Substitutions in a nanobody modelled against a Vibrio ostreicida DUF3283 family protein

The nanobody (VHH) covered a largely helical surface of its target, the DUF3283 family protein from Vibrio ostreicida, where exposed aromatic side chains lay among lysines, arginines and glutamates. All structures and effects described here were computed, and none was measured by experiment.

Target sequence: MSINLSRLAANEKNKIELDKRASFLVWKLREAKTGPDEIEQQAAKINDDGERTLFLESVAKYKRVMGVA

Starting nanobody, the first lead: QVQLVESGGGLVQAGGSLRLSCAASGRTFSIQITGWFRQAPGKEREIVGAIHRDLPETYYADSVRGRVTISRDYAQNTVYLQMNSLKPEDTAVYYCAAMDITRWGPTGRLGAGYYWGQGTQVTVSS

Here is the predicted structure of the unmutated complex.
Amino acid sequence: MSINLSRLAANEKNKIELDKRASFLVWKLREAKTGPDEIEQQAAKINDDGERTLFLESVAKYKRVMGVA
Amino acid sequence: QVQLVESGGGLVQAGGSLRLSCAASGRTFSIQITGWFRQAPGKEREIVGAIHRDLPETYYADSVRGRVTISRDYAQNTVYLQMNSLKPEDTAVYYCAAMDITRWGPTGRLGAGYYWGQGTQVTVSS
Repeated sequence: MSINLSRLAANEKNKIELDKRASFLVWKLREAKTGPDEIEQQAAKINDDGERTLFLESVAKYKRVMGVA
Repeated sequence: QVQLVESGGGLVQAGGSLRLSCAASGRTFSIQITGWFRQAPGKEREIVGAIHRDLPETYYADSVRGRVTISRDYAQNTVYLQMNSLKPEDTAVYYCAAMDITRWGPTGRLGAGYYWGQGTQVTVSS
């Protein structure tokens, strides 16, 4: 059984992108340019359960970093 | 130690266009978000829009949506604000600001994690 190395690289790129999306979302929350509903809206667009969990974990991380409730 | 220098401001007739530049120098590696702000006389400073370093997504305030575009040149460490269909109410000093989210403190103080430029004047005549 061979492992698809380009799929592994794509998964890592997805995780990095989700983290960056979370940082921008939390910045918008901090600046009062969007509301908490956008967290759910963006999470709902992520079909993979694992990726959705990682996104929400990144949101929580950036809330702590940026001082957002 | 990040320095931001705005340029491209000036006098323009209503309906015209300007492109503002924000050149960053210094230890820029931790800057994730760059924004454009403006302040007209007697008014509070307001955001115009923002761009993430690596994402294609942008944010634009409702007052300018459809008339401005923020873009980036990675090689020059420069962020641009293209403004079209300018109106007299767009007259303001325009500032760029860069956010280092790794230096954000728990205080929640507004502007604590930003580096600011000195501003560039935009004047739109009727």

Substituted residues always belong to the nanobody, which is numbered sequentially and not by an antibody convention.

Trial 1. Ile33Ser+Ile101Ser replaced a CDR1 residue lying against target Phe24 and Trp27 and a CDR3 residue against target Tyr62 and Met66. The predicted consequence was greatly weakened binding. No reliable pose emerged. Small polar serines probably left these hydrophobic surfaces uncovered, though neither substitution was tested alone.

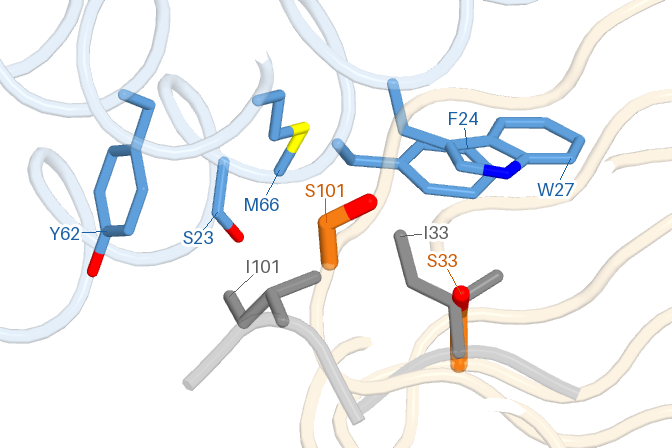
Ile33Ser+Ile101Ser overlaid on the earlier pose near target Phe24, Trp27, Tyr62 and Met66, with old side chains gray, new ones orange and target residues blue. These views use one predicted model apiece and draw its polar contacts as dashes; the text follows the consensus of the predictions, so the two can differ.

Trial 2. Asp54Ser+Leu110Phe altered a CDR2 salt bridge partner of target Lys20 and a CDR3 residue that grazed target Glu31. The mutant was expected to bind less avidly than the current lead. Its placement was uncertain, and either the lost charge or the bulkier ring could have been responsible.

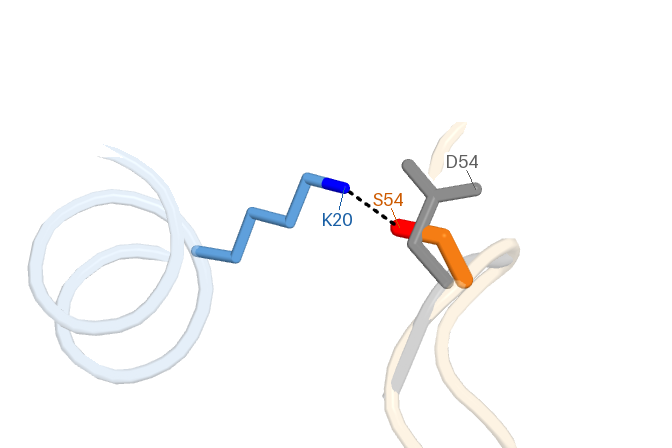
Asp54Ser beside target Lys20.

Trial 3. Tyr59Lys replaced a CDR2 ring resting on target Lys33. The binder bearing it was predicted to underperform the current lead by a wide margin. It could not be positioned with confidence, plausibly because the added positive charge was repelled by target Lys28 and Lys33.

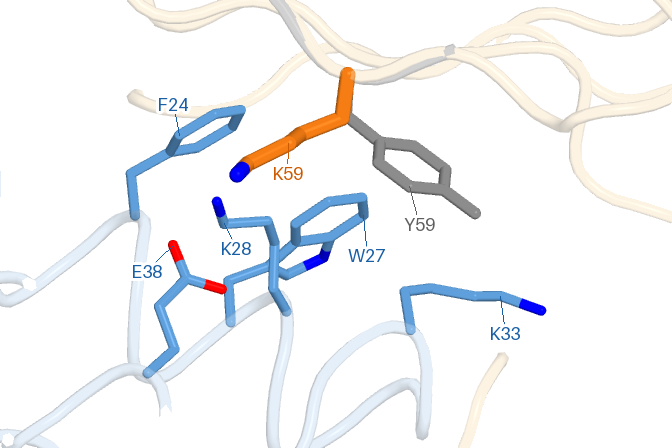
Tyr59Lys overlaid on the earlier pose near target Phe24, Trp27, Lys28 and Lys33.

Trial 4. Trp104Lys removed a CDR3 ring that contacted target Arg30, Val65 and Met66. Per the model, binding moved neither up nor down appreciably, and the lead was retained. The lysine found no stable partner, but nanobody Leu55 reached target Glu17 and nanobody Met99 reached target Arg30, perhaps compensating.

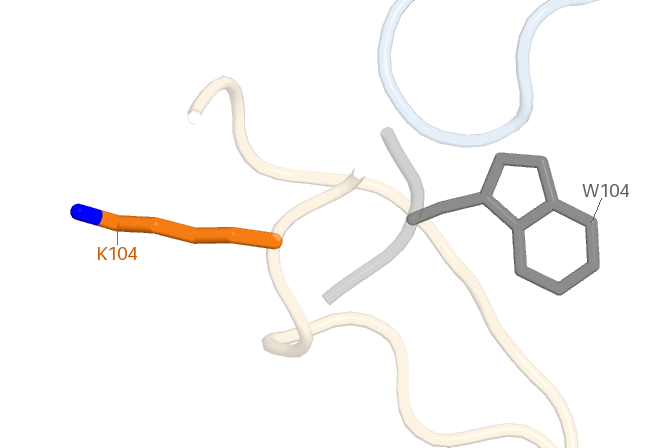
Trp104Lys, with the old binder overlaid on the new pose and no target residue close enough to draw.

Trial 5. Met99Val shortened a CDR3 side chain that touched target Trp27 and Met66. Versus the current lead, the variant was predicted to be the stronger binder, and it was carried forward. Valine kept only the Trp27 contact. Nanobody Ile47 and Tyr59 shifted from target Lys33 to Ala32, and nanobody Leu55 gained target Phe24. A compact, branched side chain may have let the nanobody settle better around Trp27.

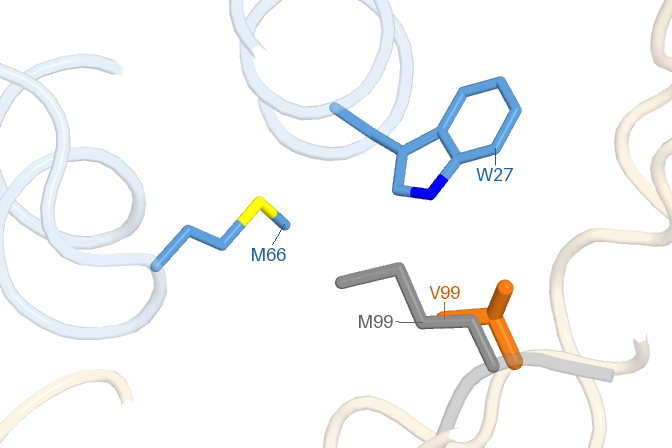
Met99Val with target Trp27 and Met66.

Trial 6. Ile51Met+Tyr114Gln changed a CDR2 residue at the fringe of target Phe24 and a CDR3 residue hydrogen-bonded to target Trp27 and Glu31. The computed consequence was strengthened binding, and the pair entered the lead. Met51 remained peripheral, while Gln114 kept the Trp27 bond and lost the one to Glu31. These contacts did not explain the gain.

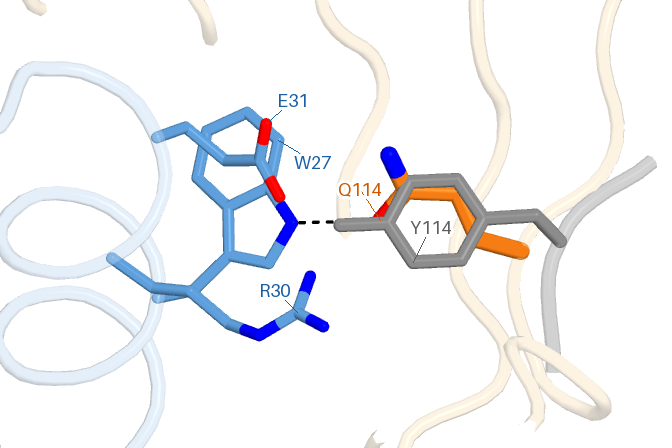
Tyr114Gln with target Trp27, Arg30 and Glu31.

Trial 7. Gly35Tyr+Glu57Asp affected a CDR1 glycine skirting target Trp27 and a CDR2 glutamate that lay on target Phe24 and paired with Lys28. The mutant was expected to bind far less avidly than the current lead. Tyr35 met Trp27, but nanobody Phe37 lost its contacts with target Trp27 and Glu31, suggesting crowding. Asp57 left Phe24 and paired with target Arg21 instead.

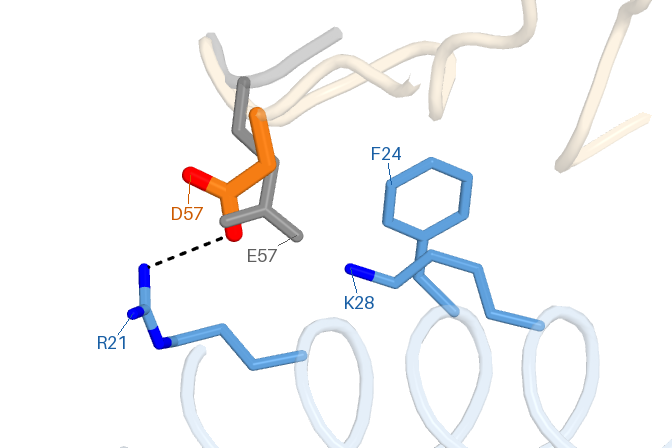
Glu57Asp with target Arg21, Phe24 and Lys28.

Trial 8. Leu55Trp+Pro106Leu replaced a CDR2 leucine spanning target Lys20, Arg21 and Phe24 and a CDR3 proline just brushing target Arg64 and Val65. In the model, this binder greatly underperformed the current lead. Trp55 retained only Arg21, Leu106 made no lasting contact, and nanobody Glu57 approached the similarly charged target Glu38. An oversized ring or an altered loop shape might have caused the decline.

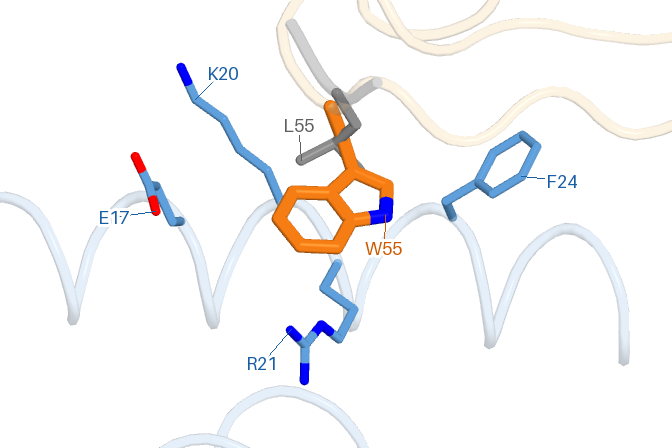
Leu55Trp with target Glu17, Lys20, Arg21 and Phe24.

Trial 9. Gly111Thr added a side chain at a CDR3 position with no consistent target contact. Per the model, binding moved upward, and the variant became the current lead. Thr111 only skimmed target Val65, but nanobody Leu110 now lay against target Lys61 and Tyr62, and nanobody Ala112 replaced Trp104 on target Met66. The benefit was probably indirect, with threonine restricting the loop to a better-fitting shape.

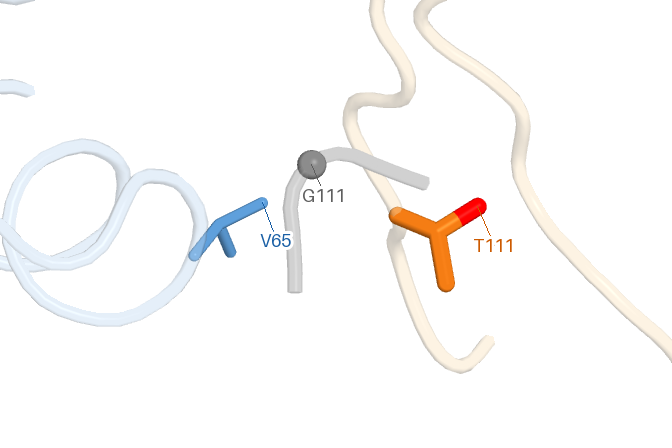
Gly111Thr near target Val65, with the old binder overlaid on the new pose.

Trial 10. Asp54Tyr+Leu110Phe replaced the aspartate paired with target Lys20 and the leucine against target Lys61 and Tyr62. Versus the current lead, the variant was predicted to be much the weaker binder. No dependable pose was found. As in trial 2, loss of the salt bridge could not be separated from the added bulk at position 110.

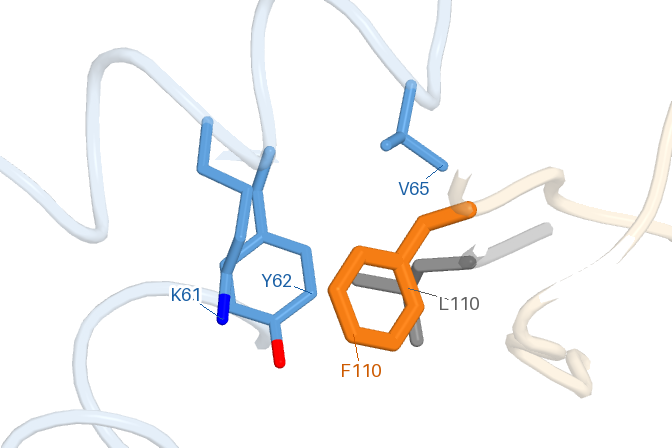
Leu110Phe with target Lys61, Tyr62 and Val65.

Trial 11. Met51Ile restored the original residue at the edge of target Phe24. The predicted consequence was essentially preserved binding, and the lead kept Met51. Isoleucine was equally peripheral, which suggested that the gain in trial 6 had come mainly from Tyr114Gln.

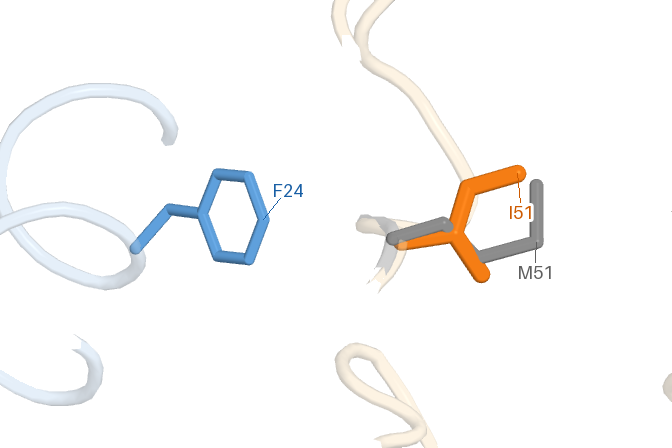
Met51Ile near target Phe24.

Trial 12. Tyr59Asp+Gly113Ser changed the tyrosine lying on target Lys28 and Ala32 and a CDR3 glycine without a regular partner. The mutant was expected to bind about as well as the current lead and was not adopted. Ser113 remained unengaged. Asp59 lost Ala32 and took over the Lys28 salt bridge from nanobody Glu57, so one ion pair apparently just replaced another.

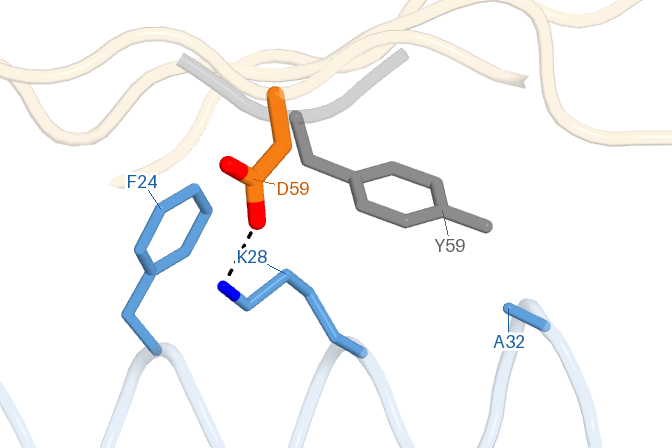
Tyr59Asp with target Phe24, Lys28 and Ala32.

Trial 13. Tyr59Asp alone replaced the same ring on target Lys28 and Ala32. This binder was modelled to perform like the current lead, which stayed in place. The same salt bridge exchange occurred, implying that Gly113Ser had mattered little. Together with trial 3, this suggested that the lysine-rich surroundings accepted a negative charge at position 59 but not a positive one.

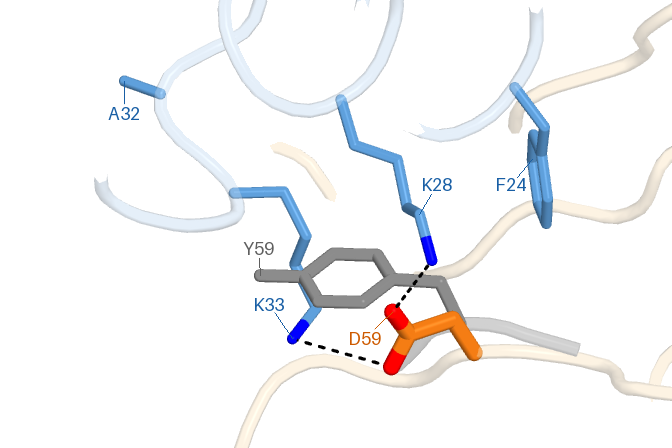
Tyr59Asp with target Phe24, Lys28, Ala32 and Lys33.

Trial 14. Ala50Trp+Leu110Phe enlarged a CDR2 alanine set against target Phe24 and Trp27 and the leucine on target Lys61 and Tyr62. Per the model, binding moved sharply downward. No trustworthy pose resulted. Tryptophan probably lacked room in the alanine's place, although Leu110Phe, present in three unfavorable pairs, was also suspect.

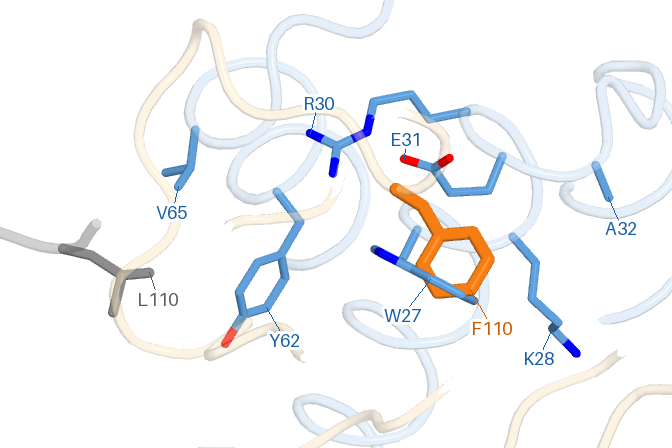
Leu110Phe overlaid on the earlier pose near target Trp27, Arg30, Glu31, Tyr62 and Val65.

Trial 15. Thr58Pro altered a CDR2 residue that had no persistent target contact. Versus the current lead, the variant was predicted to be about an equally good binder, and it was not kept. Proline likewise stayed clear of the target. Neighboring Glu57 lost its salt bridge to target Lys28, which therefore seemed dispensable.

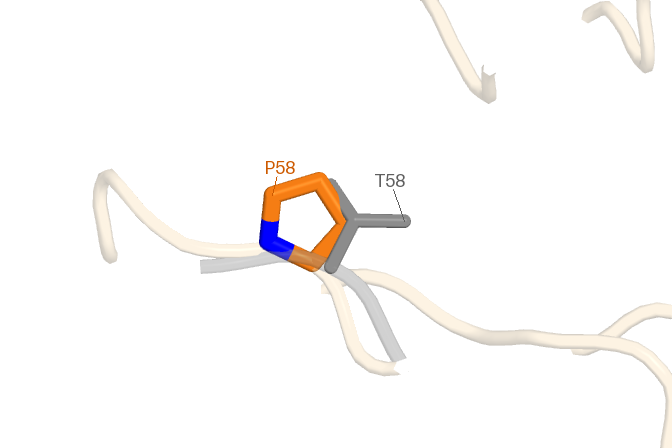
Thr58Pro, with no target residue close enough to draw.

Trial 16. Glu57Asp alone shortened the side chain that lay on target Phe24 and paired with Lys28. The computed consequence was weakened binding. Asp57 again turned to target Arg21 and left Phe24. Nanobody Leu110 and Ala112 lost their contacts, while Trp104 met target Val65 and Met66. Given trial 15, the lost packing probably mattered more than the change of salt bridge. The larger decline in trial 7 suggested an additional cost from Gly35Tyr.

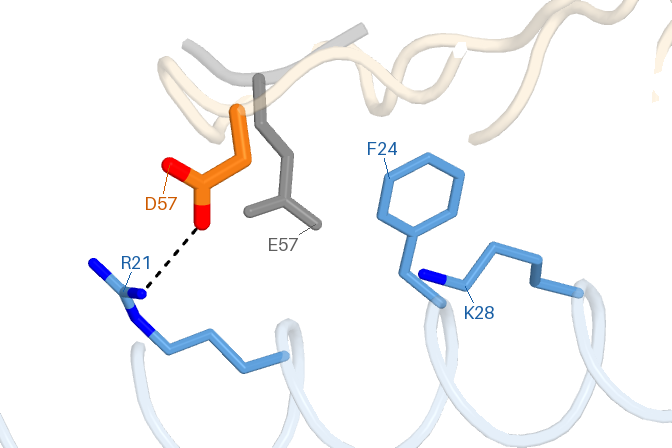
Glu57Asp with target Arg21, Phe24 and Lys28.

The best design was the lead from trial 9, carrying Ile51Met+Met99Val+Gly111Thr+Tyr114Gln. It was predicted to bind far better than the starting nanobody, with a confidently modelled interface.

Final sequence: QVQLVESGGGLVQAGGSLRLSCAASGRTFSIQITGWFRQAPGKEREIVGAMHRDLPETYYADSVRGRVTISRDYAQNTVYLQMNSLKPEDTAVYYCAAVDITRWGPTGRLTAGQYWGQGTQVTVSS

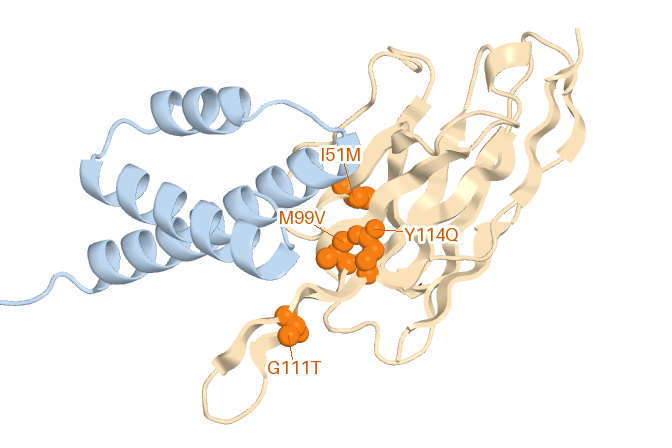
The final complex, with the target pale blue, the nanobody pale orange and side chains that differ from the start shown as orange spheres.

Overall, the predictions favored a close, mostly hydrophobic fit around target Phe24 and Trp27, supplied by nanobody Ile33, Phe37, Ile47, Ala50, His52, Leu55 and a compact Val99. Gln114 added hydrogen bonds to target Trp27 and Arg30. The second patch, target Lys61, Tyr62 and Met66, was best covered by aliphatic Ile101, Leu110 and Ala112, with threonine preferred to glycine at position 111. At the basic rim, the favored design paired Glu44, Asp54 and the long Glu57 with target Lys33, Lys20 and Lys28, respectively, and position 59 accepted tyrosine or aspartate.

The clearest substitutions to avoid were lysine at nanobody position 59 and aspartate at 57. On the weaker evidence of paired substitutions, the predictions also disfavored serines at 33 and 101, loss of the acid at 54, leucine at 106, and large aromatic rings at 35, 50, 55 and 110.